# Editing a nanobody against archaeal replication protein RepA

The target is replication protein RepA from Archaea: MRYRSVEKDIVEIKEDDKRVSIVGTVVRKNTTKYSMIVDDGTGEIEVYTDTLFDIGNLVRVIGRIFKDDTSRLSINAEIVQDFSGFDVALYQKVRIMEGKL

The starting nanobody, numbered sequentially along its chain: EVQLVESGGGVVQPGGSLRLSCAASGFTFSSYHMYWYRQAAGIERELIAAIFINGGTYYVDSVKGRFTISRDNSENTMYLQMNSLRAEDTGLYYCARDKDPGWESLYPKYIDSWGQGTLVTVSS

Predicted structure:
Amino acid sequence: MRYRSVEKDIVEIKEDDKRVSIVGTVVRKNTTKYSMIVDDGTGEIEVYTDTLFDIGNLVRVIGRIFKDDTSRLSINAEIVQDFSGFDVALYQKVRIMEGKL
Amino acid sequence: EVQLVESGGGVVQPGGSLRLSCAASGFTFSSYHMYWYRQAAGIERELIAAIFINGGTYYVDSVKGRFTISRDNSENTMYLQMNSLRAEDTGLYYCARDKDPGWESLYPKYIDSWGQGTLVTVSS
């Protein structure tokens, strides 16, 4: 009846994937666009959702793949779940390691 | 060309106050979220405060209640009022601009413009 989501690293997502599941950290949000950028350490992807989580939260996103107006792949989210309230500290460690000094 | 110039740093005793300014030019200041970062010796730059285009603010826990970020879009200037200063507030203070209008972030990889910094020293 409908496709099961396929668990993927963001870097593995292809145009032909129909429905995916990812786990990553919210690194940007845009309230006006109802979207957030999720980063799983392999890549970033824009996720369109009316349920925006705070930057730093670990989330699971299940949704449909589409091309946005810049021809980049994005997710139209069906489900967004909070996967950790404590991940802010872990995310800060990753950000520090990636910081430009 | 985008320019950010910090000022207002200096030497102050613990418990004292300073007001930092960041003069911006070369872009539409009111369209960008703006940030204050600081860097203590031997430590990476850390975000301390943000002010968003809608007027919302963010503070890290270590400065919450002591520091107040503000902006004056008519003067293209962002401010940081620092009260109840502590020795651990010593460092080089930078203003910074997000690379994308309308997008919020708390991470330096999204900053495309930095000032040169203004030094704050808290010592007796």
């Amino acid at each position: 009846m409908r496709y099961r989501s396929v668990e993927k690293d963001i870097v593995e997502i292809k145009e032909d994937d129909k429905r995916v599941s990812i786990v990553g950290t919210v690194v940007r949000k845009n309230t006006t666009k109802y979207s957030m950028i999720v980063d799983d350490g392999t890549g970033e992807i824009e996720v369109y959702t009316d349920t925006l989580f705070d930057i730093g939260n670990l989330v699971r996103v299940i949704g449909r793949i589409f091309k946005d107006d810049t021809s980049r792949l994005s997710i139209n989210a069906e489900i967004v779940q909070d996967f950790s309230g404590f991940d802010v500290a872990l995310y800060q460690k990753v950000r520090i390691m990636e910081g430009k000094l | 060309e985008v320019q950010l110039v910090e000022s207002g740093g200096g030497v102050v005793q613990p418990g004292g106050s300073l007001r930092l300014s960041c003069a911006a030019s070369g872009f539409t200041f009111s369209s960008y979220h703006m940030y204050w970062y600081r860097q203590a010796a031997g430590i990476e730059r850390e975000l301390i405060a943000a002010i968003f285009i809608n007027g919302g603010t963010y503070y890290v826990d270590s400065v919450k209640g002591r520091f107040t970020i503000s902006r004056d879009n008519s003067e293209n200037t962002m401010y940081l009022q620092m009260n109840s200063l502590r020795a651990e507030d010593t460092g080089l203070y930078y203003c910074a601009r997000d690379k994308d209008p309308g997008w919020e972030s708390l991470y330096p990889k999204y900053i495309d413009s930095w000032g040169q910094g203004t030094l704050v020293t808290v010592s007796s």

All structures and binding outcomes described here come from computation, not from experiment.

## The CDR3 loop around target Arg28

The first mutant carries W103R, replacing a binder tryptophan that lies against target Arg28, Lys29, Asn30, Lys33, Ser35, Met36, Ile37 and Glu46. It is predicted to bind far more weakly than the starting design, which remains the template for further edits. No reliable bound arrangement emerges. Arginine probably cannot cover the surface as the indole does, and it brings positive charge to an already basic patch.

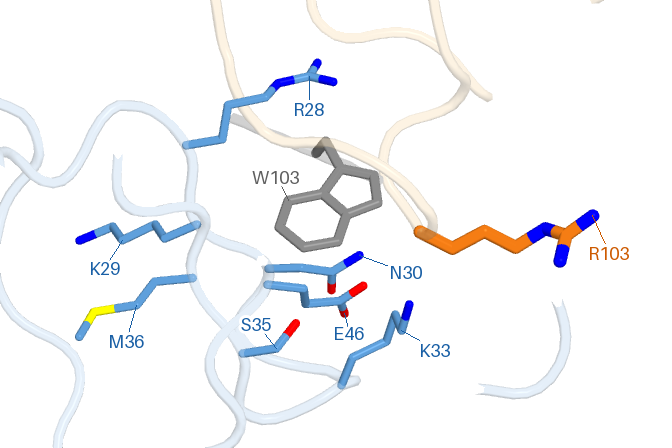
W103R laid onto the template's pose near target Arg28, Asn30 and Lys33, with the old side chain gray, the new one orange and target residues blue. Throughout, dashed lines are the polar contacts of just the one model drawn; the text goes by what most predictions agree on, which may be fewer bonds.

The next mutant combines K99F, D100S and E104D. In the template, Lys99 sits near the like charge of target Arg28, Asp100 forms a salt bridge with that arginine, and Glu104 rests on target Lys29 with a hydrogen bond between their backbones. The combination is predicted to be very harmful and is dropped. The mutant cannot be placed on the target with confidence, and no single edit can be blamed.

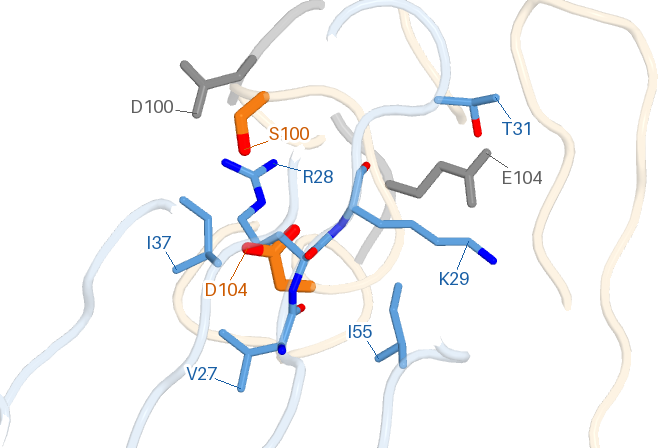
E104D and D100S laid onto the template's pose, with target residues including Arg28 and Lys29.

D98Y replaces another binder aspartate that pairs with target Arg28. This edit is predicted to be harmless but brings no gain, so the template keeps Asp98. Tyr98 makes no lasting target contact, and binder Asp100 stops resting against Arg28, while binder Lys99 settles against it and adds a backbone hydrogen bond. These rearrangements may offset the lost salt bridge.

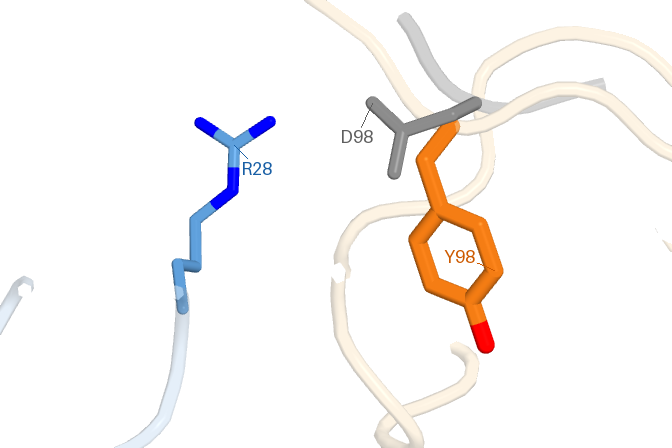
D98Y beside target Arg28.

G102L puts a side chain on a binder glycine whose backbone hydrogen-bonds to target Asn30. The mutant is predicted to bind more tightly and becomes the template. Leu102 only grazes target Lys29 and Asn30, but the pose shifts. Binder Tyr58 and Glu104 now reach target Ile55, and binder Leu106 pairs its backbone with target Val27. Binder Lys99 and Asp100 draw away from target Arg28, as does Trp103 from target Lys33. The benefit probably comes from this reseating more than from the leucine's own contacts.

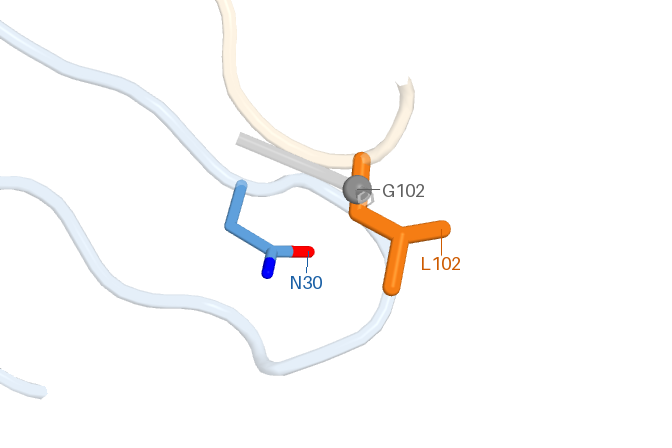
G102L beside target Asn30.

K99I changes a binder lysine that now has no steady contact with the target. The mutant is predicted to bind much more weakly, and Lys99 stays. Ile99 does not engage the target either, so the contacts leave this result unexplained. An effect on loop shape is possible.

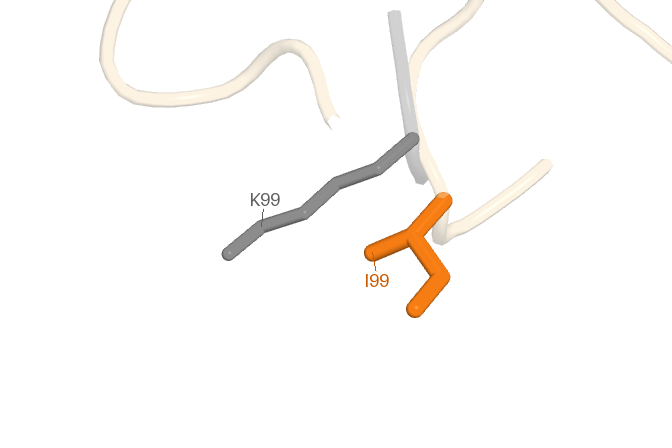
K99I, with no target residue close enough to be drawn.

## The flanks at target Glu44 and Ile55, and the surrounding loops

Binder Lys109 forms a salt bridge with target Glu44, and K109N exchanges it for a shorter, neutral side chain. The edit is predicted to be harmful and is not kept. Asn109 holds no contact with the target, which suggests that the charge and reach of lysine matter here.

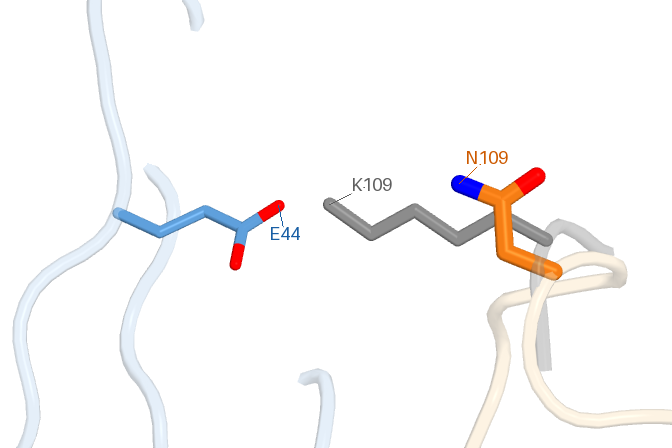
K109N beside target Glu44.

In CDR2, Y58L replaces a tyrosine that leans on target Ile55. This edit is predicted to be helpful and joins the template. Leu58 keeps the Ile55 contact and also meets target Asp54. A compact aliphatic side chain may fit against the isoleucine more comfortably than the larger phenol ring.

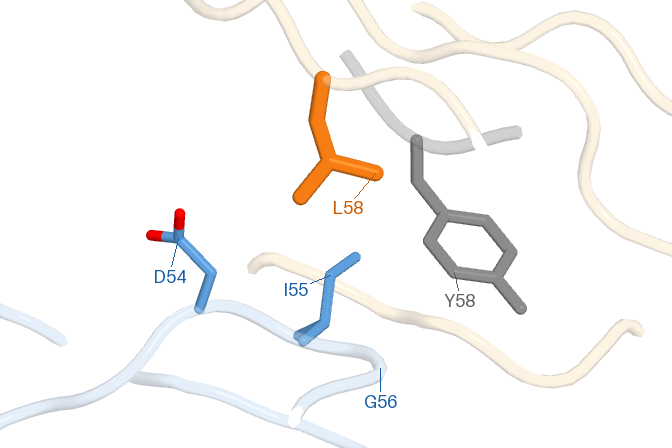
Y58L with target Asp54, Ile55 and Gly56.

H33G in CDR1, N54L in CDR2 and P108E in CDR3 together alter binder residues that have no steady target contact. The mutant is predicted to bind more tightly, and all three edits carry forward. The new residues also stay clear of the target, but binder Asp100 regains its close contact and salt bridge with target Arg28, and binder Lys99 again approaches that arginine. An indirect adjustment of CDR3 seems likely, though it cannot be assigned to any one edit.

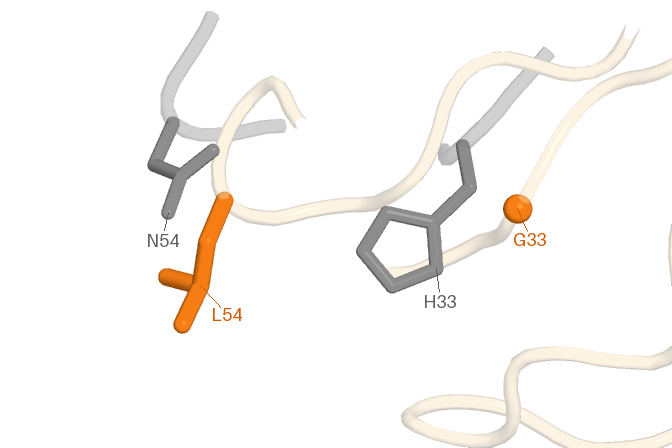
H33G and N54L, with no target residue near enough to be shown.

## The target strand from Val27 to Lys29

Binder Tyr107 lies against target Val27 and Asp39 and hydrogen-bonds to the aspartate. With Y107V, the mutant is predicted to bind far more weakly, so the template is unchanged. Val107 still touches Val27 but loses Asp39, and the salt bridge from binder Glu104 to target Lys29 also disappears. Tyrosine probably suits this site because its ring covers the valine while its hydroxyl reaches the carboxylate.

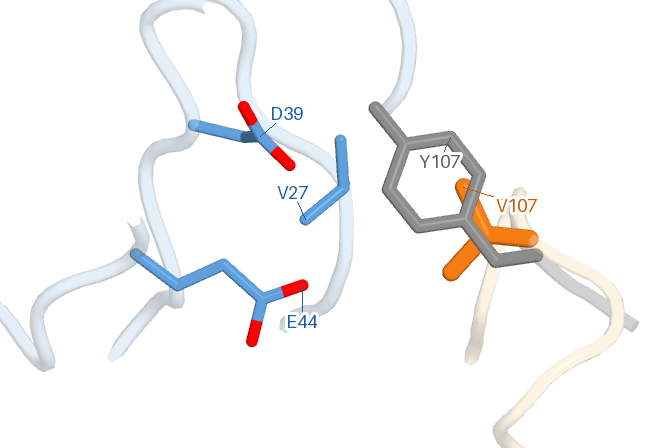
Y107V with target Val27, Asp39 and Glu44.

Another mutant carries L58H, S105I and Y107F. In the template, Leu58 touches target Ile55, Ser105 sits against target Arg28 and hydrogen-bonds to it, and Tyr107 spans target Val27 and Asp39. The set is predicted to be very harmful and is discarded. Its position on the target is too uncertain to read contacts from. Removing the serine and tyrosine hydroxyls may cost hydrogen bonds, but the effects of the edits cannot be separated.

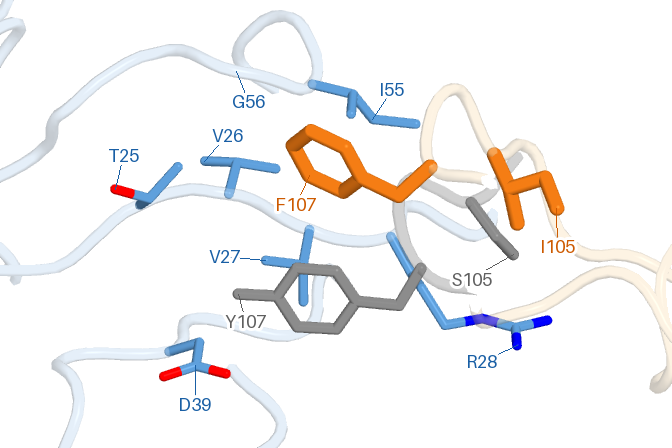
Y107F and S105I with target residues including Val27, Arg28 and Asp39.

E104W replaces a binder glutamate that touches target Ile55 and holds target Lys29 through both a backbone hydrogen bond and a salt bridge. The mutant is predicted to bind much more weakly, and Glu104 is retained. Trp104 keeps the backbone bond and lies against both target residues, but the salt bridge is gone, and binder Trp103 loses target Lys33. Added nonpolar surface apparently does not make up for the charge pair.

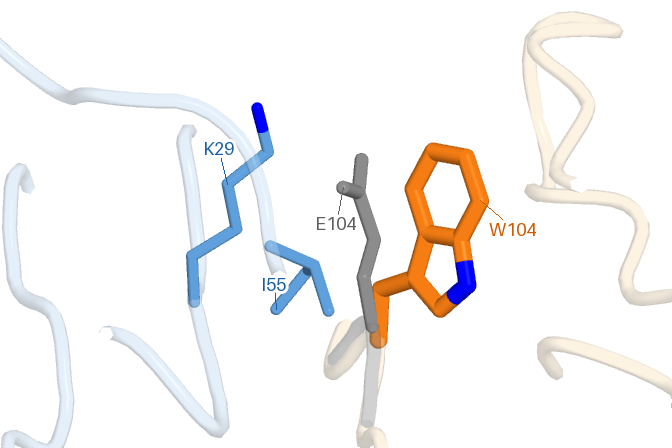
E104W with target Lys29 and Ile55.

L58Y, W103Y and E104G are then made together. Binder Leu58 contacts target Ile55, Trp103 covers target Arg28, Lys29, Asn30, Lys33 and Ile37, and Glu104 engages target Lys29 and Ile55. This combination is predicted to be strongly harmful and is not adopted. Tyr58 sits on target Gly56 instead, and Tyr103 covers only Arg28 and Asn30, hydrogen-bonding to the latter. Gly104 retains just the backbone bond, and binder Asp100 loosens against Arg28. The smaller aromatic footprint and the missing glutamate may both contribute.

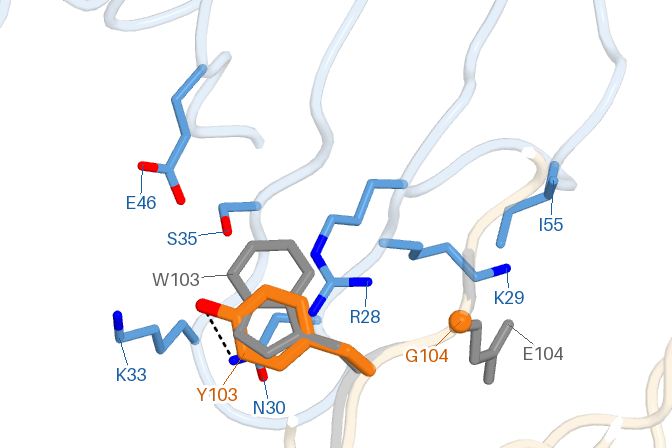
W103Y and E104G with target residues including Arg28, Lys29, Asn30 and Ile55.

## CDR1, CDR2 and the CDR3 residues near target Ile55

S31T adds a methyl group to a CDR1 serine that has no steady target contact. The edit is predicted to be harmless, with binding essentially unchanged, and the template keeps Ser31. Thr31 also stays off the target, consistent with a conservative change outside the interface.

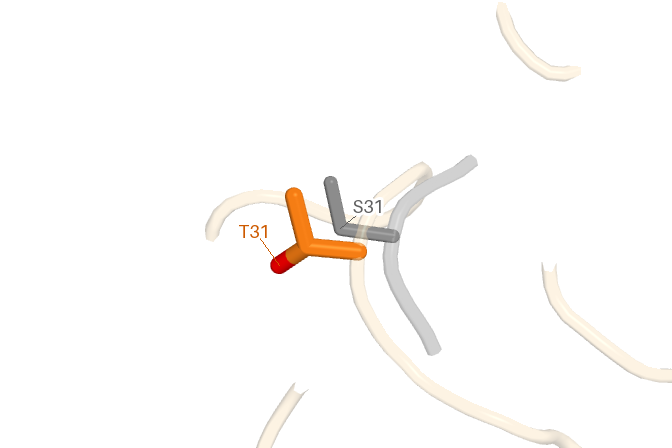
S31T, with no target residue within drawing range.

L106I swaps binder Leu106, which nestles against target Val27 and Ile55 and pairs with the Val27 backbone, for its isomer. The mutant is predicted to bind far more weakly and is set aside. Ile106 makes the same contacts, yet binder Asp100 no longer rests on target Arg28, and binder Glu104 loses both target Ile55 and its salt bridge to target Lys29. Branching next to the backbone may distort the loop enough to disturb these neighbors.

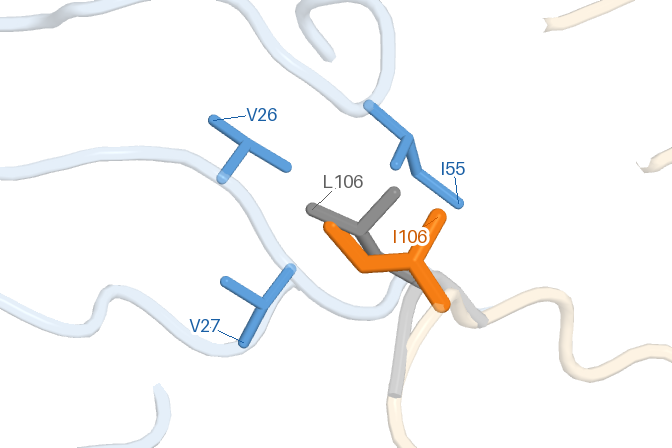
L106I with target Val26, Val27 and Ile55.

E104M puts a neutral side chain of similar length in place of the binder glutamate that pairs with target Lys29 and touches target Ile55. The edit is predicted to be harmful, though less so than tryptophan, and is not kept. Met104 preserves the backbone bond and lies along Lys29, but lacks the salt bridge and the Ile55 contact. Binder Leu102 newly reaches target Thr32. The result again suggests that negative charge is useful at this position.

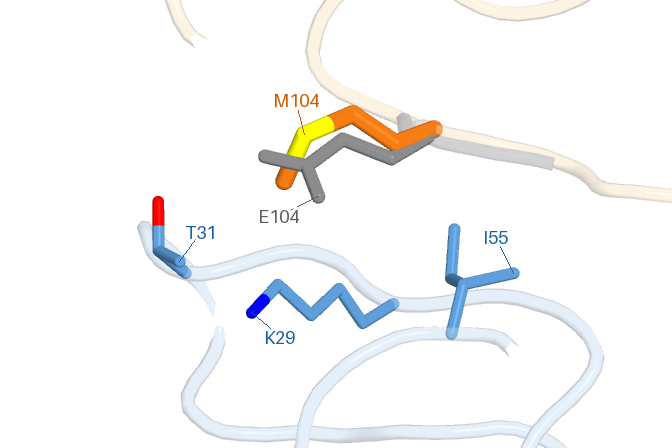
E104M with target Lys29, Thr31 and Ile55.

I53P alters a CDR2 isoleucine that makes no lasting contact with the target. This mutant is predicted to bind more tightly and becomes the template. Pro53 has no steady target contact either, so the interface offers no direct explanation. Proline may restrict CDR2 to a favorable shape.

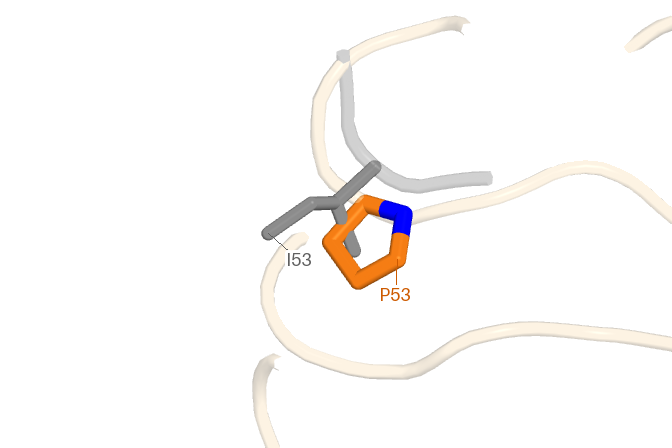
I53P, with no target residue close enough to appear.

## The CDR3 tip over target Asn30

D100E, W103S and L106V come as a set. Binder Asp100 rests on and pairs with target Arg28, Trp103 covers the patch around target Asn30, and Leu106 contacts target Val27 and Ile55. Together the edits are predicted to be very harmful, and the template stands. Glu100 keeps the salt bridge and Val106 keeps the leucine's contacts, but Ser103 offers only a hydrogen bond to Asn30. Binder Leu102 gains a backbone bond with target Thr31, while binder Ser105 loses its hydrogen bond to Arg28. Loss of the indole is a plausible cause, although valine also shares isoleucine's branching.

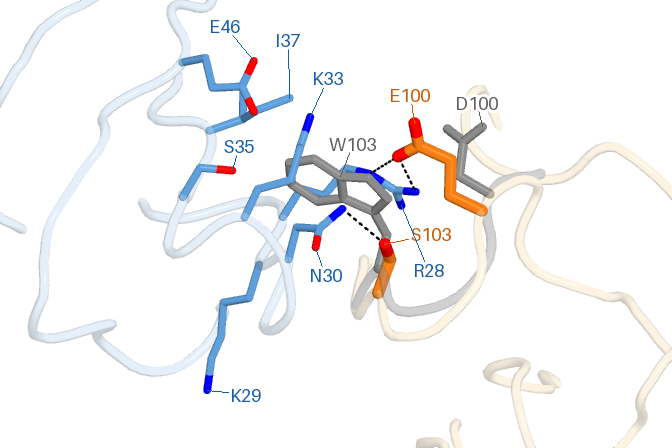
W103S and D100E with target residues including Arg28, Asn30 and Ile37.

W103N, L106F and Y107H replace the binder tryptophan over target Asn30, the leucine against target Val27 and Ile55, and the tyrosine bonded to target Asp39. The mutant is predicted to bind far more weakly and is dropped. Asn103 hydrogen-bonds to target Arg28 but covers only that residue and Asn30. Phe106 merely brushes Val27 and Ile55 and loses the backbone bond, while His107 has no steady contact. Binder Tyr110 gains target Ile37, which seems too little to offset losses spread along the loop.

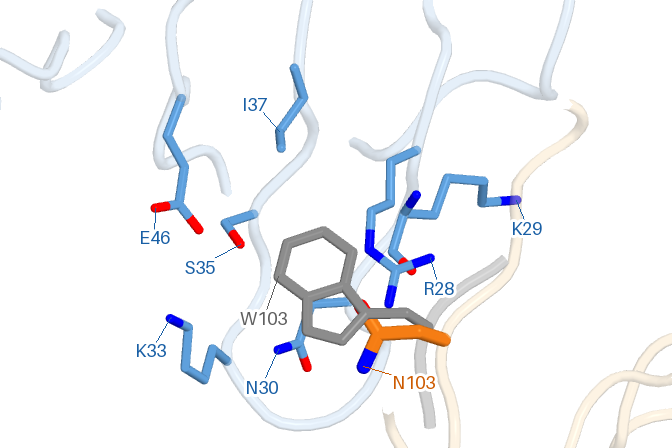
W103N with target residues including Arg28, Asn30 and Lys33.

## The whole interface

The best design carries H33G, I53P, N54L, Y58L, G102L and P108E. It has a confidently modelled interface and is predicted to bind far more tightly than the starting nanobody.

Its sequence is: EVQLVESGGGVVQPGGSLRLSCAASGFTFSSYGMYWYRQAAGIERELIAAIFPLGGTLYVDSVKGRFTISRDNSENTMYLQMNSLRAEDTGLYYCARDKDPLWESLYEKYIDSWGQGTLVTVSS

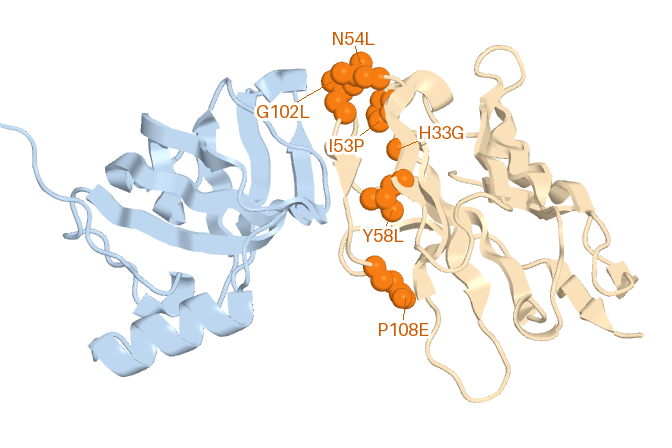
The final complex, with the target pale blue, the binder pale orange and side chains that differ from the start as orange spheres.

The predictions favor a CDR3 that runs along the target strand from Val27 to Lys29, with backbone hydrogen bonds from binder positions 104 and 106. They favor tryptophan at 103 to cover the patch around target Asn30, glutamate at 104 to pair with target Lys29, leucine at 106 against target Val27 and Ile55, and tyrosine at 107 to reach target Asp39. On the flanks, lysine at 109 suits target Glu44, and leucine at 58 suits target Ile55. Binder Asp98, Asp100, Ser105 and Tyr110 surround target Arg28. Of these, only Asp98 is edited alone, and it appears replaceable in the starting design.

The predictions disfavor smaller or positively charged residues at 103, neutral ones at 104, branching near the backbone at 106, and shortened side chains at 107 or 109, although the smaller residues at 103 appear only alongside other edits. Most computed gains come from edits that leave the central side chains intact and barely meet the target, if at all. Such positions still call for care, since replacing binder Lys99 with isoleucine is predicted to be very harmful even when the lysine has no steady target contact.